Biochemist: The target is a DUF1653 domain-containing protein from the unclassified Parcubacteria group: MDPARVRPGVYRHYKGSDYLVFGSALDANTGEEMLFYRSYLGGGGCIWVRPRKEFFEEIEKEGYKGPRFRPVRQF

The starting binder is a nanobody: QVQLVESGGGLVQAGGSLRLSCTASGYISSPIFMAWYRQAPGKERELVAAILLGGITHYADSVKGRFTISRDNTKNTVSLQMDSLKPEDTAVYYCNAVGIDLGRGLLGDFWGQGTQVTVSS

Backbone model:
Amino acid sequence: MDPARVRPGVYRHYKGSDYLVFGSALDANTGEEMLFYRSYLGGGGCIWVRPRKEFFEEIEKEGYKGPRFRPVRQF
Amino acid sequence: QVQLVESGGGLVQAGGSLRLSCTASGYISSPIFMAWYRQAPGKERELVAAILLGGITHYADSVKGRFTISRDNTKNTVSLQMDSLKPEDTAVYYCNAVGIDLGRGLLGDFWGQGTQVTVSS
């Protein structure tokens, strides 16, 4: 995967829940990739936006150390 | 005001085929994502197939090679051709679309009410 672009697909949050990433847009001020995503199962909930850096940020919480989200299946 | 309407479900013998169709109507942009989910009795809902606005498709492993998703962007219609059906494909199939609700100007997540597919052995 080109680090400048995140592929649509299924990604797993560190707490174990899966999400669908639909695509991205660039922040006009910073050029940062902003990812659009939703819970894997949906159900009328919100479409979320998060910067790429934060989406894959290495975190350390309650015995977990690793990325906030990791790819499960790319489309 | 955005409505998804499914059709094409029914009863079919194992090895047969069905074609599901779903149209997104109302004040909606061309969806960036359209998909079919299914839920069998006693099981969690699962993503069966998805198609992005650019034409990229995805299939669950259990249906790959047997099911084909397609979309008609001029009618905001998504279809699922289901061939070589098996009893384990029995489920309620739900249409899903993500697009801009033009009345609100906000990206929305829209769902149909579902259509029953029953595959007898």

What is the site like?

Structural biologist: Target strands provide a hydrophobic surface including L20, F22, A25, L26 and F36, alongside the charged R38 and R73. Target loops add P8, Y40, a glycine run, I47 and F75. All structures and binding outcomes here are computed predictions, not measurements. Numbering is sequential along each chain, not an antibody scheme, and residues are the binder's unless assigned to the target.

Biochemist: What does I32V+G99A do?

Structural biologist: It far outperforms the start in silico and becomes the template, the design we build on. The start has no reliable pose, whereas this variant docks with CDR1's V32 grazing target F22. A99 in CDR3 makes no lasting contact. Alanine may stiffen that loop, but the contacts do not explain the gain.

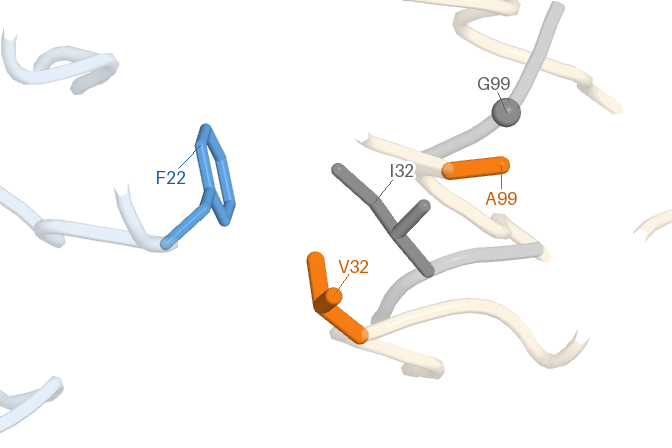
I32V+G99A near target F22, with old side chains gray, new ones orange and target residues blue. Throughout, dashed lines are the polar contacts of just the one model drawn; the text goes by what most predictions agree on, which may be fewer bonds.

Biochemist: And H58W+N96L?

Structural biologist: It ranks far lower, with no reliable pose. In the template, CDR2's H58 hydrogen-bonds to target Y40 and lies against target Y40, R73 and F75, while CDR3's N96 hydrogen-bonds to target R38. Leucine's side chain cannot make that bond, and tryptophan may fit less well than histidine.

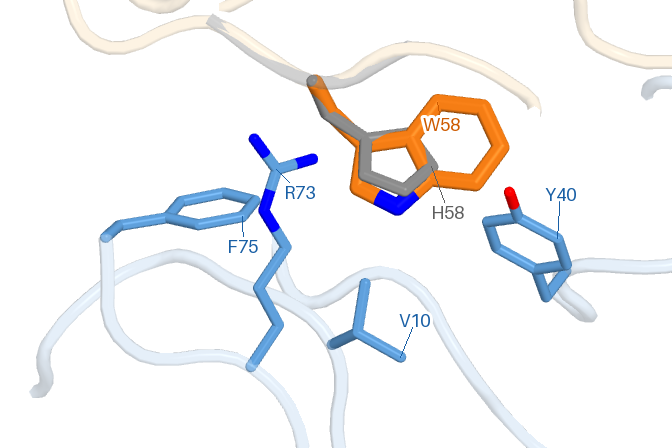
H58W overlaid on the template's pose, with target Y40, R73 and F75.

Biochemist: What about V32Y+N96Y?

Structural biologist: It underperforms badly in silico and cannot be placed with confidence. Large rings replace small side chains beside target F22 and R38, so crowding is plausible.

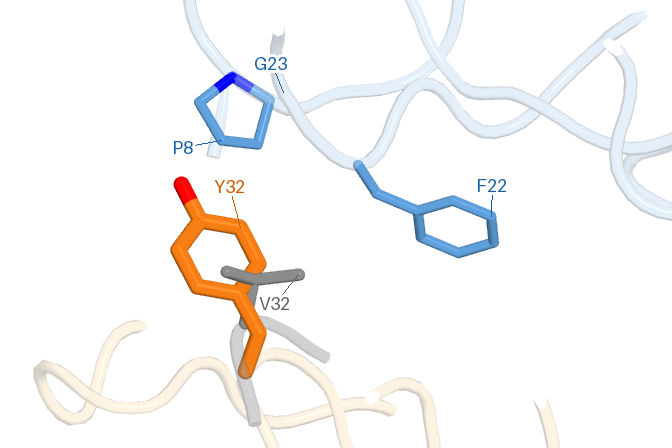
V32Y with target P8, F22 and G23.

Biochemist: How does T57E+V98I fare?

Structural biologist: It ranks lower. Position 57 has no stable contact either way, and isoleucine at 98 meets target F22 and I47 just as valine does. The extra bulk or new charge might matter, but the contacts show no cause.

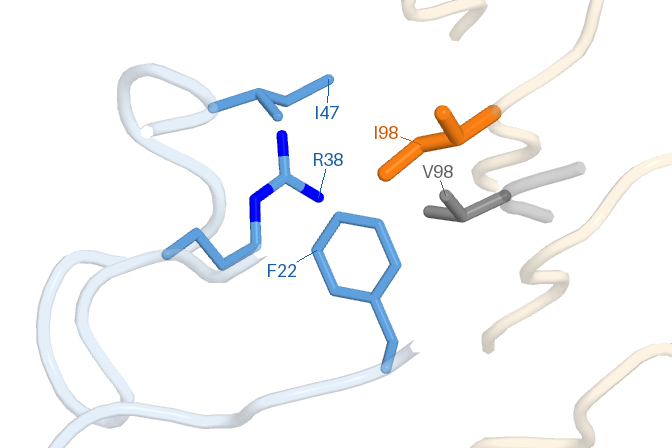
V98I with target F22, R38 and I47.

Biochemist: And L102K+L106K in CDR3?

Structural biologist: It is expected to be a much weaker binder. L102 rests on target A25 and L26, forming a backbone-to-backbone hydrogen bond with the latter, and L106 covers target F36 and I47. Neither lysine keeps these contacts, probably because charge suits this greasy patch poorly. The pose shifts, and framework L47 leaves target L20.

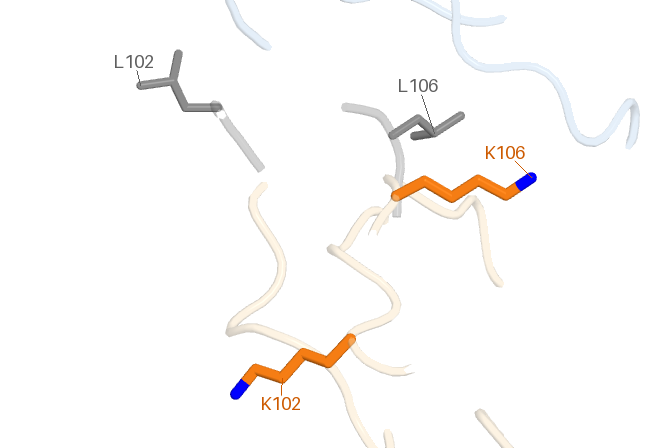
L102K+L106K, with the template overlaid on the variant's pose.

Biochemist: What happens with I100R+D101W?

Structural biologist: The pair is computed to be highly unfavorable. I100 sits against target F36 and D101 brushes target A25, but neither replacement holds a contact, and the binder repositions. Losing a hydrophobic partner for that aromatic ring may contribute.

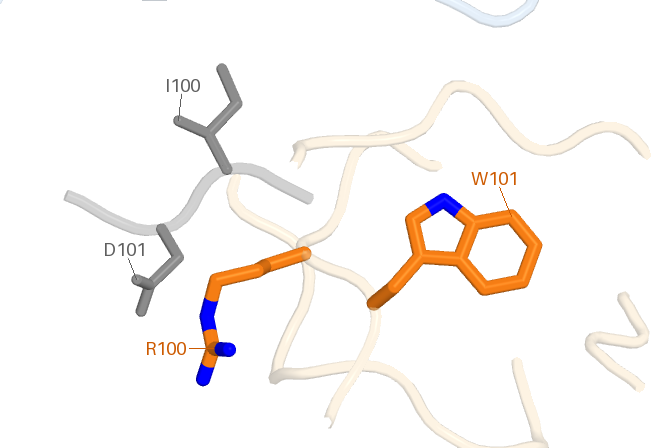
I100R+D101W, with the template overlaid on the variant's pose.

Biochemist: And Y59F+D101E?

Structural biologist: It ranks about level, so the template stays. Position 59 still skims target R73, and 101 skims target A25. These marginal contacts seem to tolerate a lost hydroxyl and a longer acid.

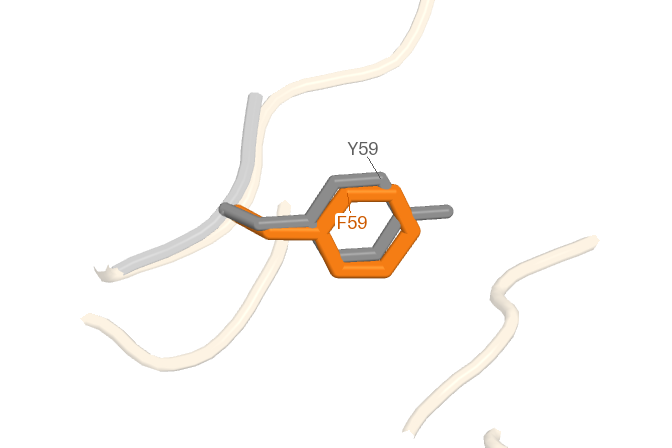
The Y59F mutation in close-up.

Biochemist: What about T57Y+H58D?

Structural biologist: It ranks far lower. Y57 finds no steady partner. D58 gains a salt bridge to target R73 and still touches target F75, but loses histidine's hydrogen bond and packing with target Y40, and the pose moves. A charge pair apparently does not make up for what is lost.

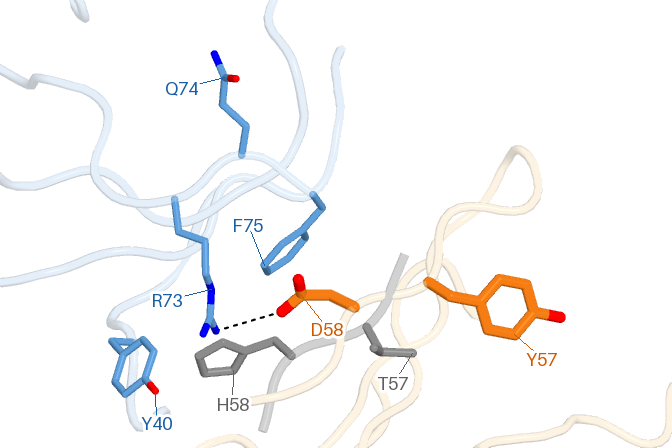
T57Y+H58D with target Y40, R73 and F75.

Biochemist: And F33R+H58Q?

Structural biologist: It heavily underperforms in silico, leaving no dependable pose. The template's F33 lies on target L20 and F22, an unlikely home for arginine's charge. Glutamine can hydrogen-bond but lacks the ring H58 sets against target Y40. Either mutation could be responsible.

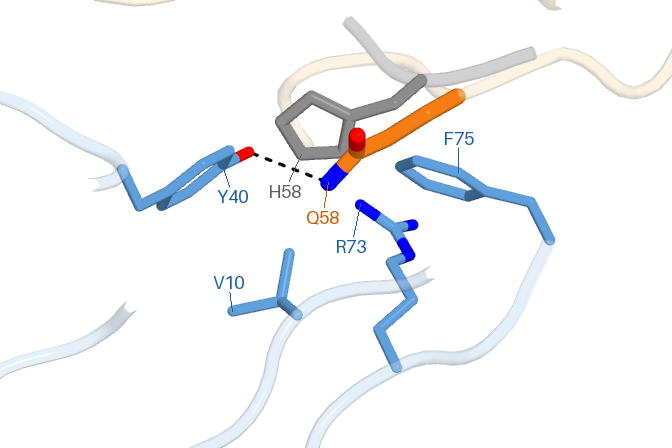
H58Q with target Y40, R73 and F75.

Biochemist: How about F33L+I56Y?

Structural biologist: It is expected to be a weaker binder. The smaller L33 keeps target F22 but loses target L20, while Y56 meets target F75 as isoleucine does. Elsewhere L102 loses its packing and backbone bond with target L26, which may outweigh gains such as a salt bridge from D61 to target R73.

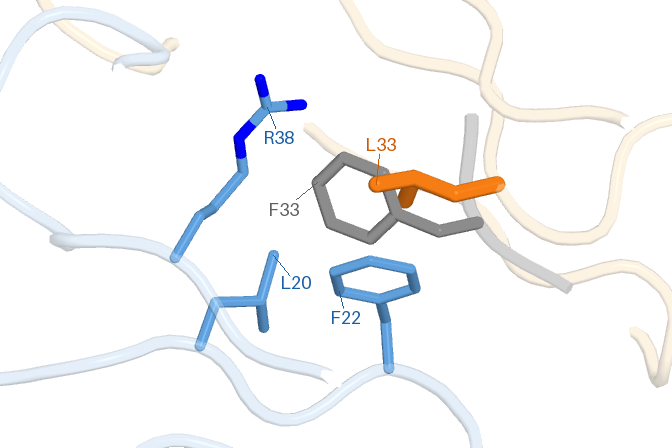
F33L with target L20, F22 and R38.

Biochemist: And L53R+I56A?

Structural biologist: This variant ranks higher and becomes the template. Position 53 has no persistent contact before or after. A56 still meets target F75, and A50 now joins it. A smaller side chain may let CDR2 settle around that ring, though the two mutations cannot be credited separately.

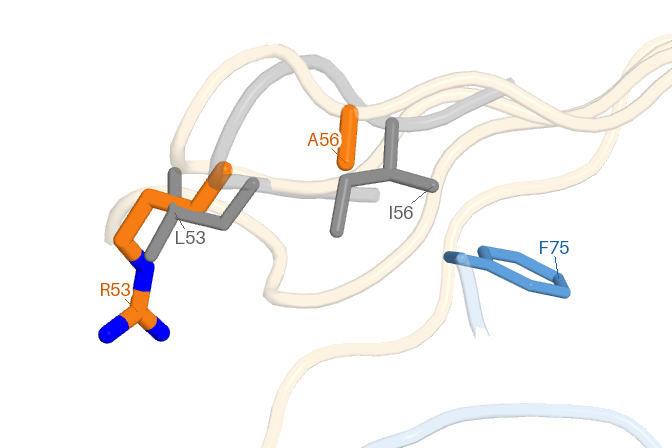
L53R+I56A with target F75.

Biochemist: What does V98L+I100P do?

Structural biologist: It is computed to be very unfavorable, and the docking becomes uncertain. V98 normally fits against target F22 and I47, and I100 against target F36. Leucine branches differently and proline constrains the backbone, so either could distort this stretch of CDR3.

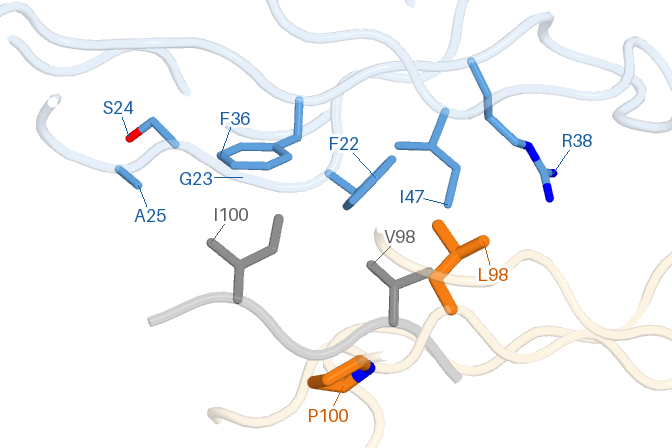
V98L+I100P with target F22, F36 and I47.

Biochemist: And F33Y+H58W?

Structural biologist: It ranks far lower. Position 33 keeps target F22 but trades target F75 for target L20, which L47 no longer reaches. W58 retains histidine's partners, including the hydrogen bond to target Y40. These modest changes hardly explain so large a drop.

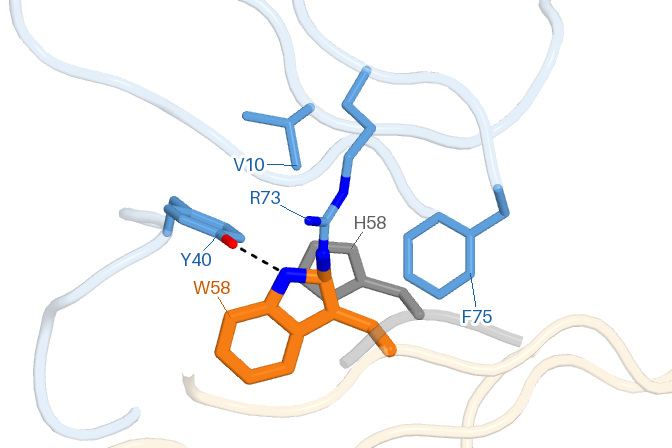
H58W with target Y40, R73 and F75.

Biochemist: What about V32R+V98Y?

Structural biologist: It is expected to bind much more weakly, and no trustworthy pose emerges. Both valines lie by target F22, with V98 also against target I47, where there may be little room for larger, more polar groups.

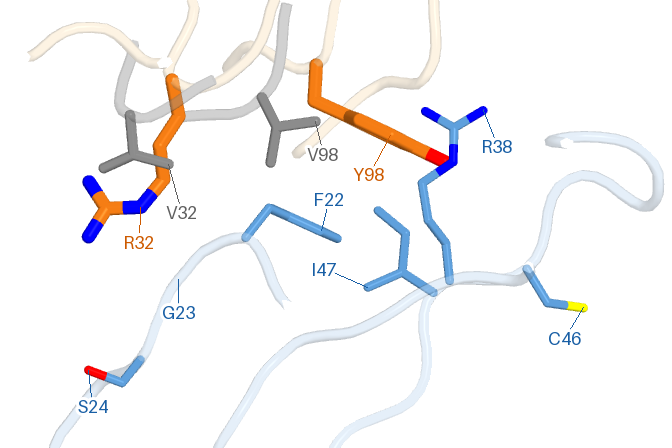
V32R+V98Y with target F22, R38 and I47.

Biochemist: And V32I+R104T?

Structural biologist: It underperforms sharply in silico. The restored I32 presses more fully on target F22, while 104 has no stable contact in either form. The pose shifts, and the framework loses contacts with target G43 and L20. The extra carbon might displace the binder, but an indirect effect of R104T remains possible.

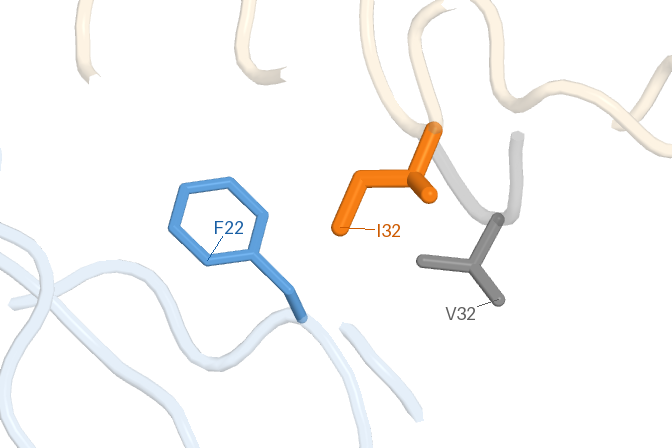
V32I with target F22.

Biochemist: How does N96S+L102I fare?

Structural biologist: It ranks much lower. Serine preserves the hydrogen bond to target R38, but I102 loses leucine's hold on target A25 and L26, backbone bond included. L106 also leaves target F36. This suggests that shape matters at 102, beyond hydrophobicity.

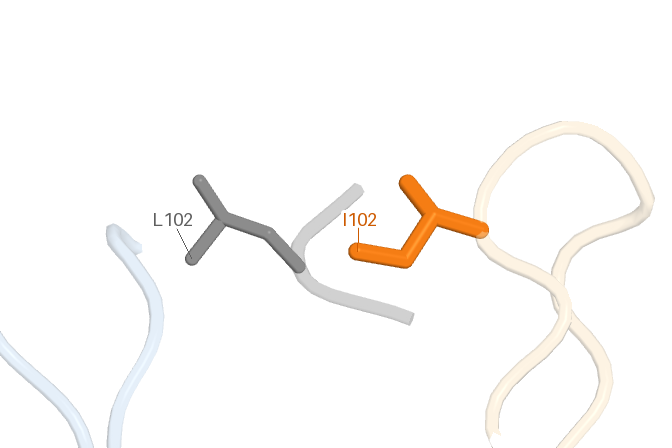
L102I, with the template overlaid on the variant's pose.

Biochemist: And V32I+F33V?

Structural biologist: It is computed to be strongly unfavorable. I32 only grazes target F22, as valine does. V33 keeps target F22 but loses target F75, which A50 also leaves. Valine is probably too short to span both rings, though I32 may share the blame.

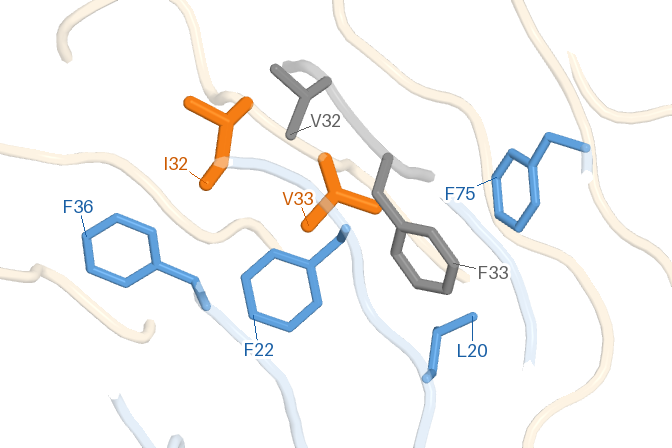
V32I+F33V with target L20, F22, F36 and F75.

Biochemist: Which design is best overall?

Structural biologist: The one carrying I32V+L53R+I56A+G99A ranks far above the start, with a moderately confident predicted interface: QVQLVESGGGLVQAGGSLRLSCTASGYISSPVFMAWYRQAPGKERELVAAILRGGATHYADSVKGRFTISRDNTKNTVSLQMDSLKPEDTAVYYCNAVAIDLGRGLLGDFWGQGTQVTVSS

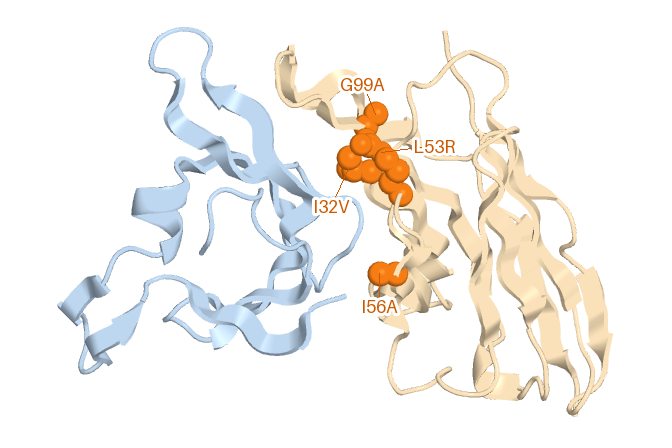
The final complex, with the target pale blue, the binder pale orange and mutated side chains as orange spheres.

Biochemist: So what does this target want from a binder?

Structural biologist: The predictions favor closely fitted hydrophobic side chains. F33 spans target F22 and F75, while V98, I100 and L106 cover target F22, F36 and I47. L102 lies on target A25 and L26, adding a backbone hydrogen bond. Small A50 and A56 join L52 around target F75, and framework L47 meets target L20 and Y40.

The favored polar contacts are hydrogen bonds from H58 to target Y40 and N96 to target R38, plus salt bridges from D61 to target R73 and D109 to target R38, although those aspartates are never varied.

Because mutations come in pairs, single-position preferences are inferences. The predictions lean toward valine at 32 and 98, alanine at 99, phenylalanine at 33, histidine at 58 and leucine at 102. They disfavor charge at the hydrophobic contacts, added bulk beside target F22, proline at 100, and even similar-looking replacements where the fit appears close.